# Nanobody substitutions against a pyruvate:ferredoxin oxidoreductase core domain protein

The starting design is a 120-residue nanobody that sits against helices and an adjoining loop of a pyruvate:ferredoxin oxidoreductase core domain-containing protein from Verrucomicrobiota. All structures and outcomes here come from computation, with no measurement of binding.

Target: MASTLSAPEVYGPEEGEVLLIGWGSTWGPIREAVDTALKNEQQLSAIHLRHIHPMPDGIDNIIEKFNKSIVIEMNDEGLYGYGQLATLLRARYANPNIHSITKTDGLGYKIREIIAGIENITGQ

Starting design: QVQLQESGGGLVQPGGSLRLSCTASESIRDFYTMGWYRQISGKERELVARINFLLGSTDYSDSVKGRFTITRDNTKNTVYLQMNSLKRGDTAVYYCNAKRYDDDEEEEIWGQGTQVTVSS

The two are predicted to dock like this:
Amino acid sequence: MASTLSAPEVYGPEEGEVLLIGWGSTWGPIREAVDTALKNEQQLSAIHLRHIHPMPDGIDNIIEKFNKSIVIEMNDEGLYGYGQLATLLRARYANPNIHSITKTDGLGYKIREIIAGIENITGQ
Amino acid sequence: QVQLQESGGGLVQPGGSLRLSCTASESIRDFYTMGWYRQISGKERELVARINFLLGSTDYSDSVKGRFTITRDNTKNTVYLQMNSLKRGDTAVYYCNAKRYDDDEEEEIWGQGTQVTVSS
Repeated sequence: MASTLSAPEVYGPEEGEVLLIGWGSTWGPIREAVDTALKNEQQLSAIHLRHIHPMPDGIDNIIEKFNKSIVIEMNDEGLYGYGQLATLLRARYANPNIHSITKTDGLGYKIREIIAGIENITGQ
Repeated sequence: QVQLQESGGGLVQPGGSLRLSCTASESIRDFYTMGWYRQISGKERELVARINFLLGSTDYSDSVKGRFTITRDNTKNTVYLQMNSLKRGDTAVYYCNAKRYDDDEEEEIWGQGTQVTVSS
């Protein structure tokens, strides 16, 4: 039987500079960060992964349309400087343009934390 | 409350140069835009130049492209506007503007303004 999992829909422009990738409980703050960027004429996009076992087809096709992808995760997975999902995606697609934002305080993301994290990665 | 302090305005002849500075009272790393607007007497405030911190792009109004340059120095919490080849039409009050999130609320901050006068 062929897989019925479809690629997630892109929130925001379907191509551009930066794609945010979330999983689990990160969608609310991520969506608000995208809304803020778009309101200020900065093209930021996001996808939300509901399933990673098995991984939906077509994630790599989405990622390829952006210069950088940034995985936003809860919990500190800093063994190699990347969160668990970021590590999985980098390995699966062999893509060095997949970056990671994690937080260590056990609290949900605030919008300003996502914005600051993005700026740190895109800096200059 | 974040405060923005402008400096560098003044009187200059046509063709001359000025450099405006805008210093924030706190770190600008949490800002997502910072830049300059101007108000020409009798007109509404208009964008001059803006740095978009999130993706690192800059925006200029058409009237200043090629003549004005906006830059930032995060270590000094300062944004600069280098204004070259000034024209009489550039005479205005120049306002620093910034936007950030403060605890999930968007905050827009304005400076008090600095006068630039281009006159012979």

Residues are numbered sequentially along each chain, not by an antibody scheme. CDR1 and CDR3 lie against the target helices that carry Thr36 and Ile115, while CDR2 reaches the target's Gln42 loop and Thr122. Each variant is built on and compared with the reference, the best design so far. Substituted residues belong to the binder, and the residues they contact belong to the target.

## Contacts across the three CDR loops

The first variant combines Asp30 to Glu with Leu54 to Asn. Asp30 forms a salt bridge with Arg112, while Leu54 rests on Ala37, Ile115 and Ile118 and hydrogen bonds to Thr122 through its backbone. The pair is predicted to weaken binding, and no reliable pose emerges. Polar asparagine may suit this nonpolar patch poorly, though the longer acid at 30 could also contribute.

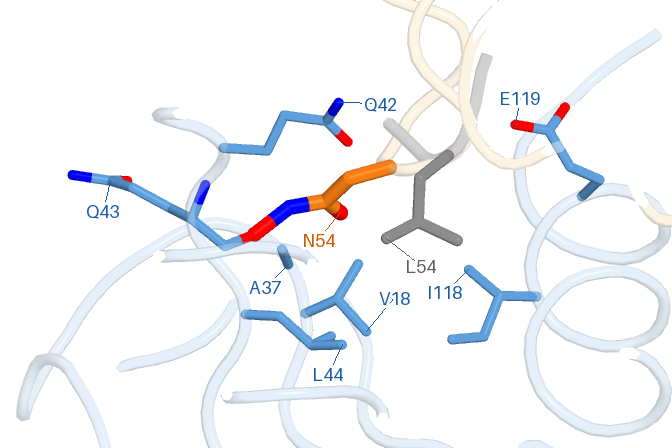
Leu54 to Asn near the target's Ala37, Leu44 and Ile118, with the old side chain gray, the new one orange and target residues blue. These views use one predicted model apiece and draw its polar contacts as dashes; only those that persist from model to model count as bonds in the text.

Tyr101 to His and Asp103 to Trp both alter CDR3. Tyr101 hydrogen bonds to Thr36 and lies against it, Ile111, Arg112 and Ile115; Asp103 pairs with Lys110. By the model, this variant is less likely to bind, and its placement is uncertain. Either the smaller, more polar ring or the loss of the acid could be responsible.

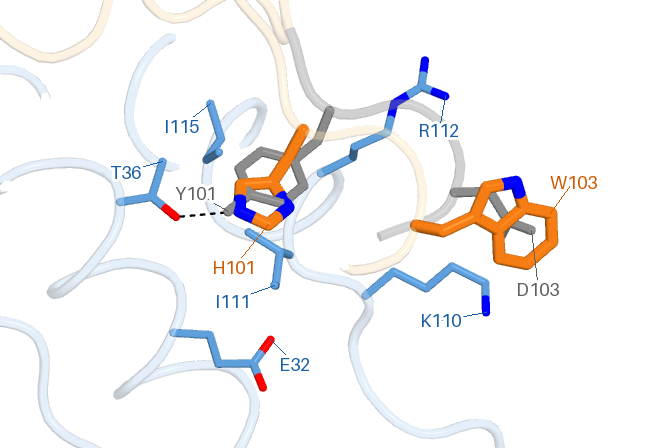
Tyr101 to His and Asp103 to Trp, with the target's Thr36, Lys110, Ile111, Arg112 and Ile115.

Thr33 to Leu enlarges a CDR1 residue that only grazes Asn40 and Gln42. Binding is predicted to weaken, with no dependable pose. The starting interface may not accommodate the extra bulk.

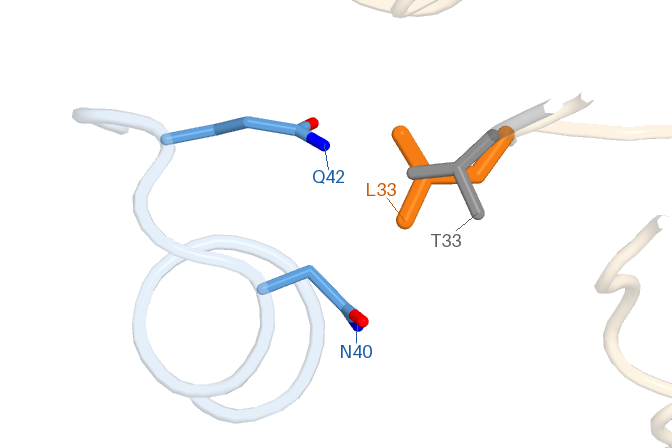
Thr33 to Leu beside the target's Asn40 and Gln42.

Phe31 to Arg replaces a ring in marginal contact with Glu119. The model rates the variant less likely to bind and cannot place it reliably. So light a contact does not explain the result.

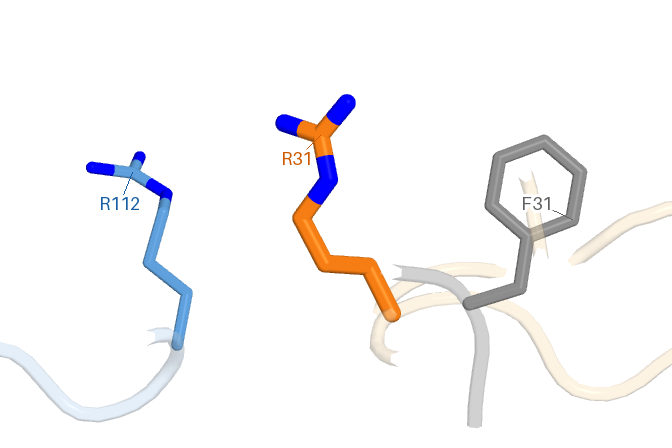
Phe31 to Arg, shown with the target's Arg112.

Tyr32 to Phe removes the hydroxyl from a ring lying on Thr36, Asn40 and Ile115. Predicted binding is about unchanged, and the reference stays. Phe32 keeps those partners, adds Ala37 and makes a backbone hydrogen bond to Gln42. The binder's Arg29 and Arg72 gain salt bridges to Glu119, but its Phe53 leaves that residue and its Tyr101 loses Ile115 and the hydrogen bond to Thr36. Gains and losses appear to cancel.

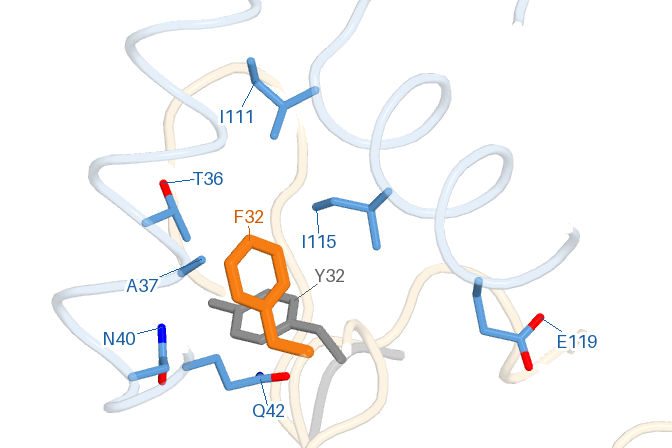
Tyr32 to Phe among the target's Thr36, Ala37, Asn40, Gln42 and Ile115.

Tyr101 to Ser removes the ring that spans Thr36, Ile111, Arg112 and Ile115. This is predicted to weaken binding and leaves the pose unresolved. Serine retains a hydroxyl but little nonpolar surface, which suggests that the ring is the important part.

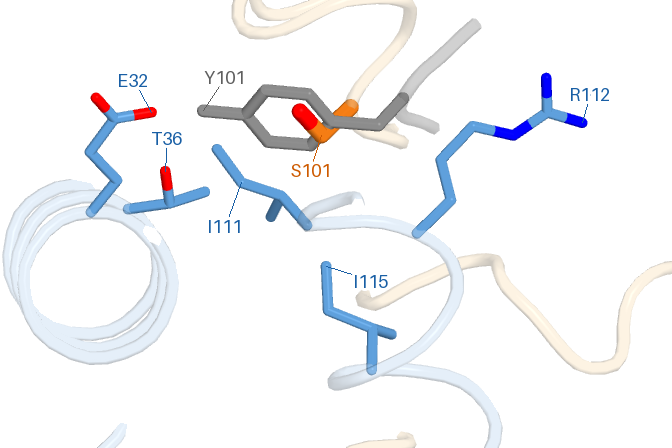
Tyr101 to Ser facing the target's Thr36, Ile111, Arg112 and Ile115.

## The Asn40 side and neighbouring helix faces

Leu54 to Phe is paired with Lys99 to Arg. Leu54 covers Ala37, Ile115 and Ile118, and Lys99 hydrogen bonds to Asn40. The variant is less likely to bind, by the model, and has no trustworthy pose. Both replacements keep the general chemistry but add bulk, so crowding at either site is plausible.

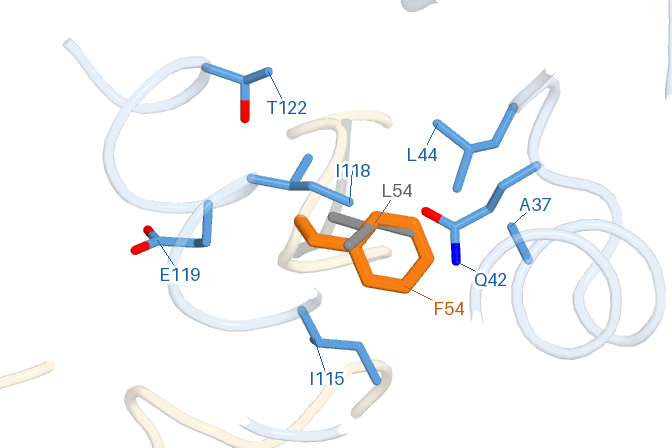
Leu54 to Phe, with the target's Ala37, Leu44, Ile115 and Ile118.

Lys99 to Glu reverses the charge of the residue bonded to Asn40. The substitution is predicted to weaken binding, and no clear pose is found. Glutamate is shorter and cannot donate a hydrogen bond as lysine does, so that link is probably lost.

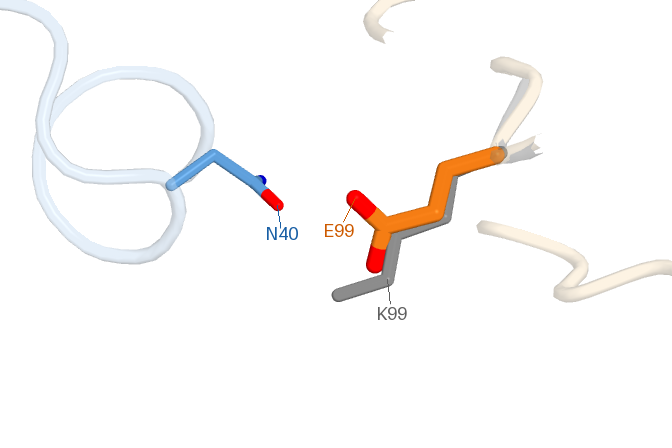
Lys99 to Glu near the target's Asn40, with the variant overlaid on the reference pose.

Glu106 to Lys changes the salt-bridge partner of Lys39. Predicted binding weakens, and the model settles on no pose. Repulsion between the two lysines is a likely cause.

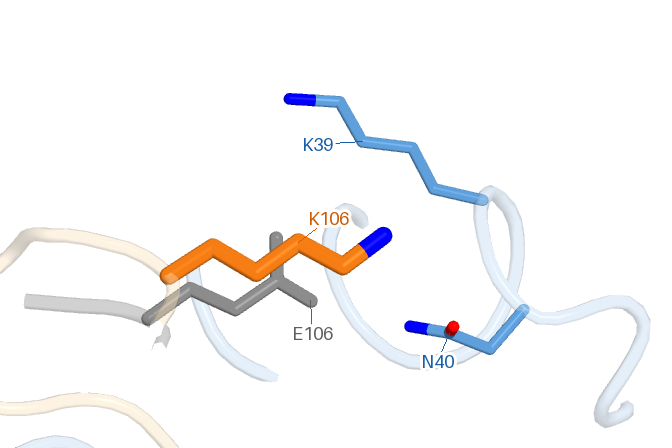
Glu106 to Lys beside the target's Lys39 and Asn40.

## The Gln42 loop and the Ile115 helix

Asn52 to Ser is combined with Tyr101 to Phe. Asn52 rests against Gln42, and Tyr101 has its hydrogen bond to Thr36 and its packing around Ile111 and Ile115. Together they are predicted to strengthen binding, and this variant becomes the reference.

Ser52 now hydrogen bonds to Gln42, while Phe101 lies on the target's Glu32, Thr36, Ile111 and Ile115. The binder's Arg29 reaches Glu119 and Asn120, and its Leu54 moves off Ala37 and Ile115. The tyrosine hydroxyl appears dispensable when the ring remains, but neither substitution can be credited alone.

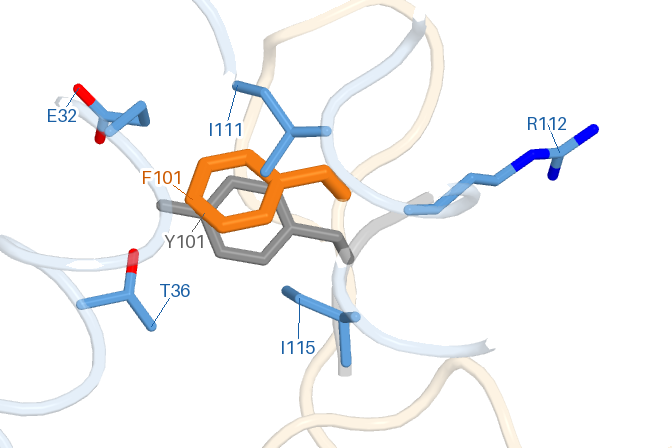
Tyr101 to Phe against the target's Glu32, Thr36, Ile111 and Ile115.

Arg29 to His comes with Leu54 to Tyr. Arg29 touches Ala116 and Glu119 and hydrogen bonds to Asn120, while Leu54 now sits on Gln42 and Leu44. The model finds this variant far less likely to bind and gives no credible pose. Histidine may fall short of arginine's partners, or tyrosine may be too large for the leucine site.

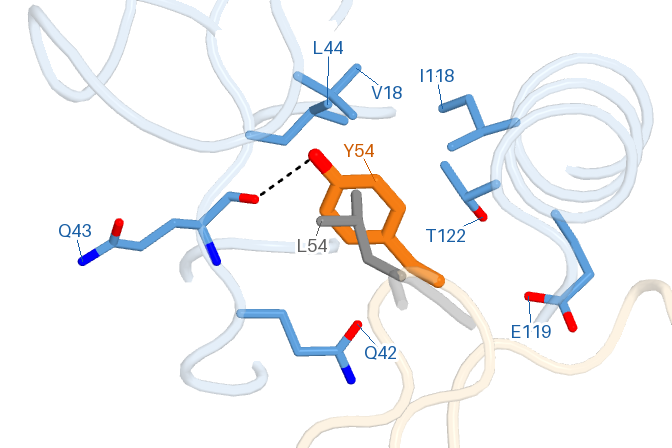
Leu54 to Tyr, with the target's Val18, Gln42, Leu44 and Ile118.

Tyr32 to Phe is tested in this reference, where the tyrosine contacts Thr36 and Ile115. Here it is predicted to weaken binding. Phe32 adds Ala37, Asn40 and Gln42, but the binder's Arg29 loses its packing on Glu119 and its Phe53 leaves Ala37 and Ile115. Those losses may outweigh the gains, which also include a salt bridge from the binder's Asp30 to Arg112.

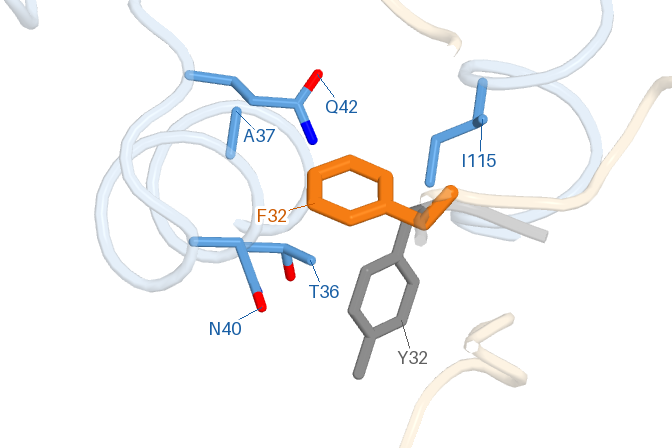
Tyr32 to Phe, with the target's Thr36, Ala37, Asn40, Gln42 and Ile115.

Tyr32 to Arg and Ser52 to Thr alter the ring on Thr36 and Ile115 and the hydrogen bond partner of Gln42. Binding is predicted to weaken greatly, with no stable placement. A charge against Ile115 may be costly, and threonine's extra methyl could crowd Gln42; the two effects cannot be separated.

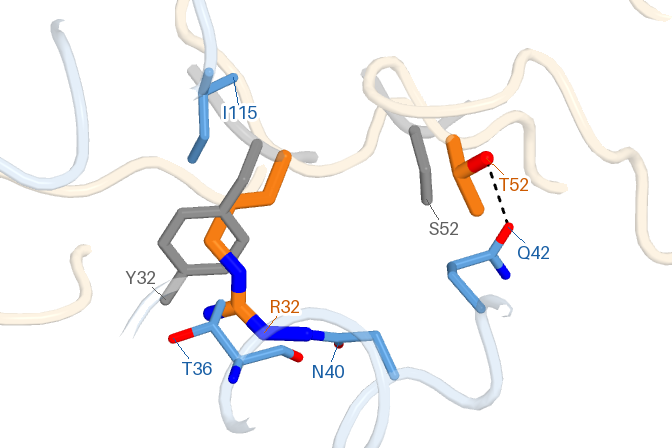
Tyr32 to Arg and Ser52 to Thr near the target's Thr36, Asn40, Gln42 and Ile115.

## The surface around Thr36 and Asn40

Thr33 to Leu is paired with Glu106 to Leu. In this reference, Thr33 only brushes Asn40 and Glu106 has no persistent target contact. The variant is more likely to bind, by the model, and both leucines are carried forward.

The pose shifts, setting Leu33 against Asn40 and Gln42 and bringing Leu106 lightly onto Thr36 and Asn40. The binder's Arg50 regains a salt bridge to Glu41 and its Phe53 returns to Glu119, while its Arg29 lets go of Glu119 and Asn120. Because Leu33 alone was unfavorable in the starting design, its fit probably depends on Leu106, the earlier substitutions or the shifted pose.

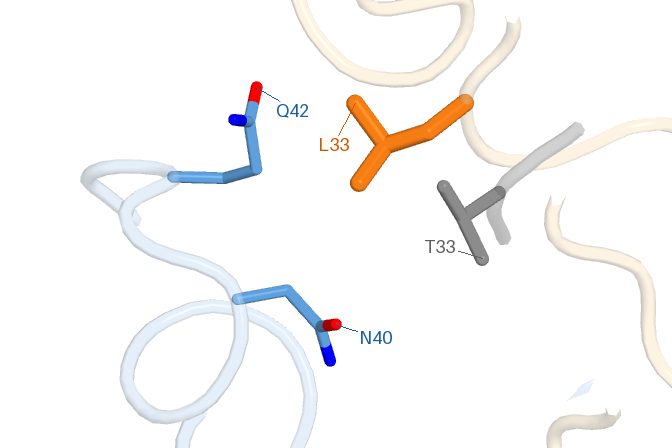
Thr33 to Leu against the target's Asn40 and Gln42.

Tyr32 to Phe is now applied where the tyrosine lies on Asn40, Gln42 and Ile115. It is predicted to strengthen binding and enters the reference. Phe32 rests on Ala37, Asn40 and Ile115. In CDR3, Asp103 gains packing on Lys110 and a backbone hydrogen bond with Arg112, and Asp104 packs against Ile111. Phenylalanine reaches Ala37 in every background tested, so the differing outcomes probably reflect how the rest of the interface responds.

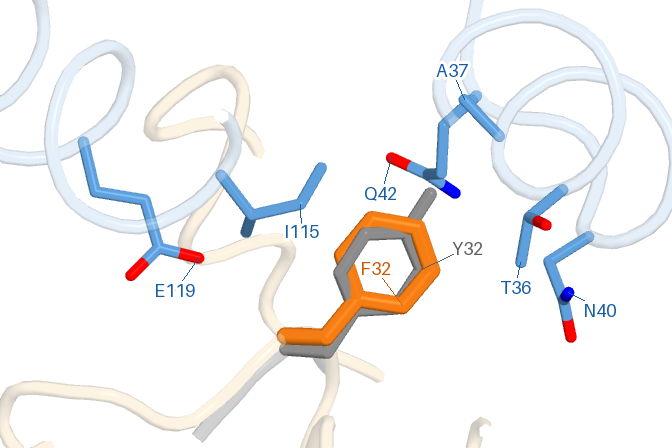
Tyr32 to Phe beside the target's Ala37, Asn40, Gln42 and Ile115.

## CDR2 against Glu119 and Thr122

Gly56 to Ala adds a methyl group at a position with no lasting target contact. The model makes this variant more likely to bind, and it becomes the reference. Ala56 touches Thr122, so the methyl probably fills a small gap; it may also restrain the loop.

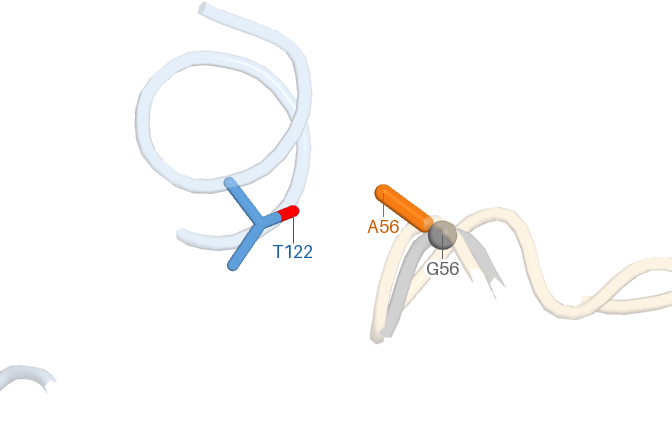
Gly56 to Ala next to the target's Thr122.

Phe53 to Lys replaces the ring resting on Glu119. The change is predicted to weaken binding and is not retained. Lys53 keeps that contact and adds a salt bridge, but the binder's Phe32 loses Ala37 and Asn40. A probably exposed charge pair seems not to compensate for the lost ring and the disturbed packing.

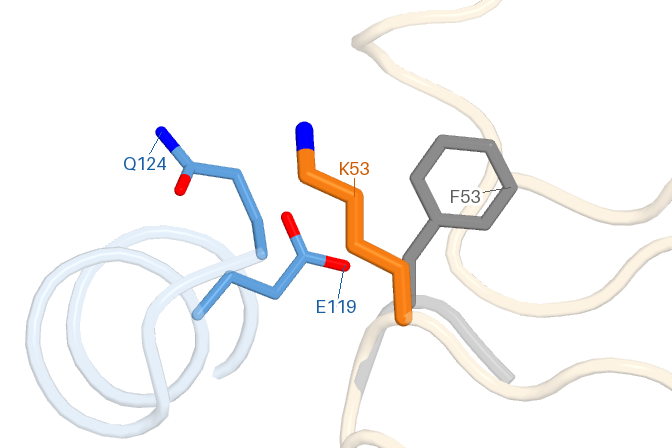
Phe53 to Lys with the target's Glu119 and Gln124.

## The resulting interface

The best design carries Tyr32 to Phe, Thr33 to Leu, Asn52 to Ser, Gly56 to Ala, Tyr101 to Phe and Glu106 to Leu. By the model, it is far more likely to bind than the starting design, and its interface is predicted with confidence.

Final design: QVQLQESGGGLVQPGGSLRLSCTASESIRDFFLMGWYRQISGKERELVARISFLLASTDYSDSVKGRFTITRDNTKNTVYLQMNSLKRGDTAVYYCNAKRFDDDELEEIWGQGTQVTVSS

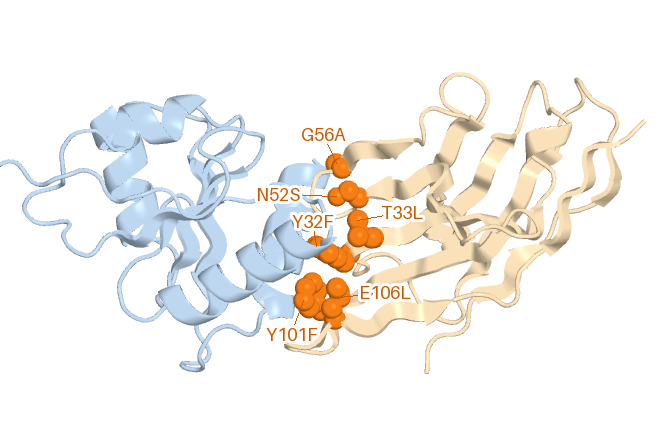
The whole final complex, with the target pale blue, the binder pale orange and the side chains that differ from the start as orange spheres.

The predictions favor a nonpolar core, with aromatic rings at binder positions 32 and 101 covering the target's Thr36, Ala37, Ile111 and Ile115. Leu54 adds packing on Ile115 and Ile118, Phe53 lies on Glu119, and a small Ala56 meets Thr122. Leu33 and Leu106, favorable when introduced together, cover the target's Asn40, Gln42 and Thr36.

Around this core, the favored polar contacts run from the binder's Ser52 to Gln42, Lys99 to Asn40, Arg50 to Glu41, Asp103 to Lys110 and Arg112, and Asp104 to the Ile111 backbone.

The predictions disfavor serine at binder position 101, arginine at 31, glutamate at 99 and lysine at 53 or 106. Every variant replacing Leu54 also fares worse, although each carries a second substitution. Phenylalanine at 32 and leucine at 33 are favored only in some backgrounds, so both are best judged together with the surrounding interface.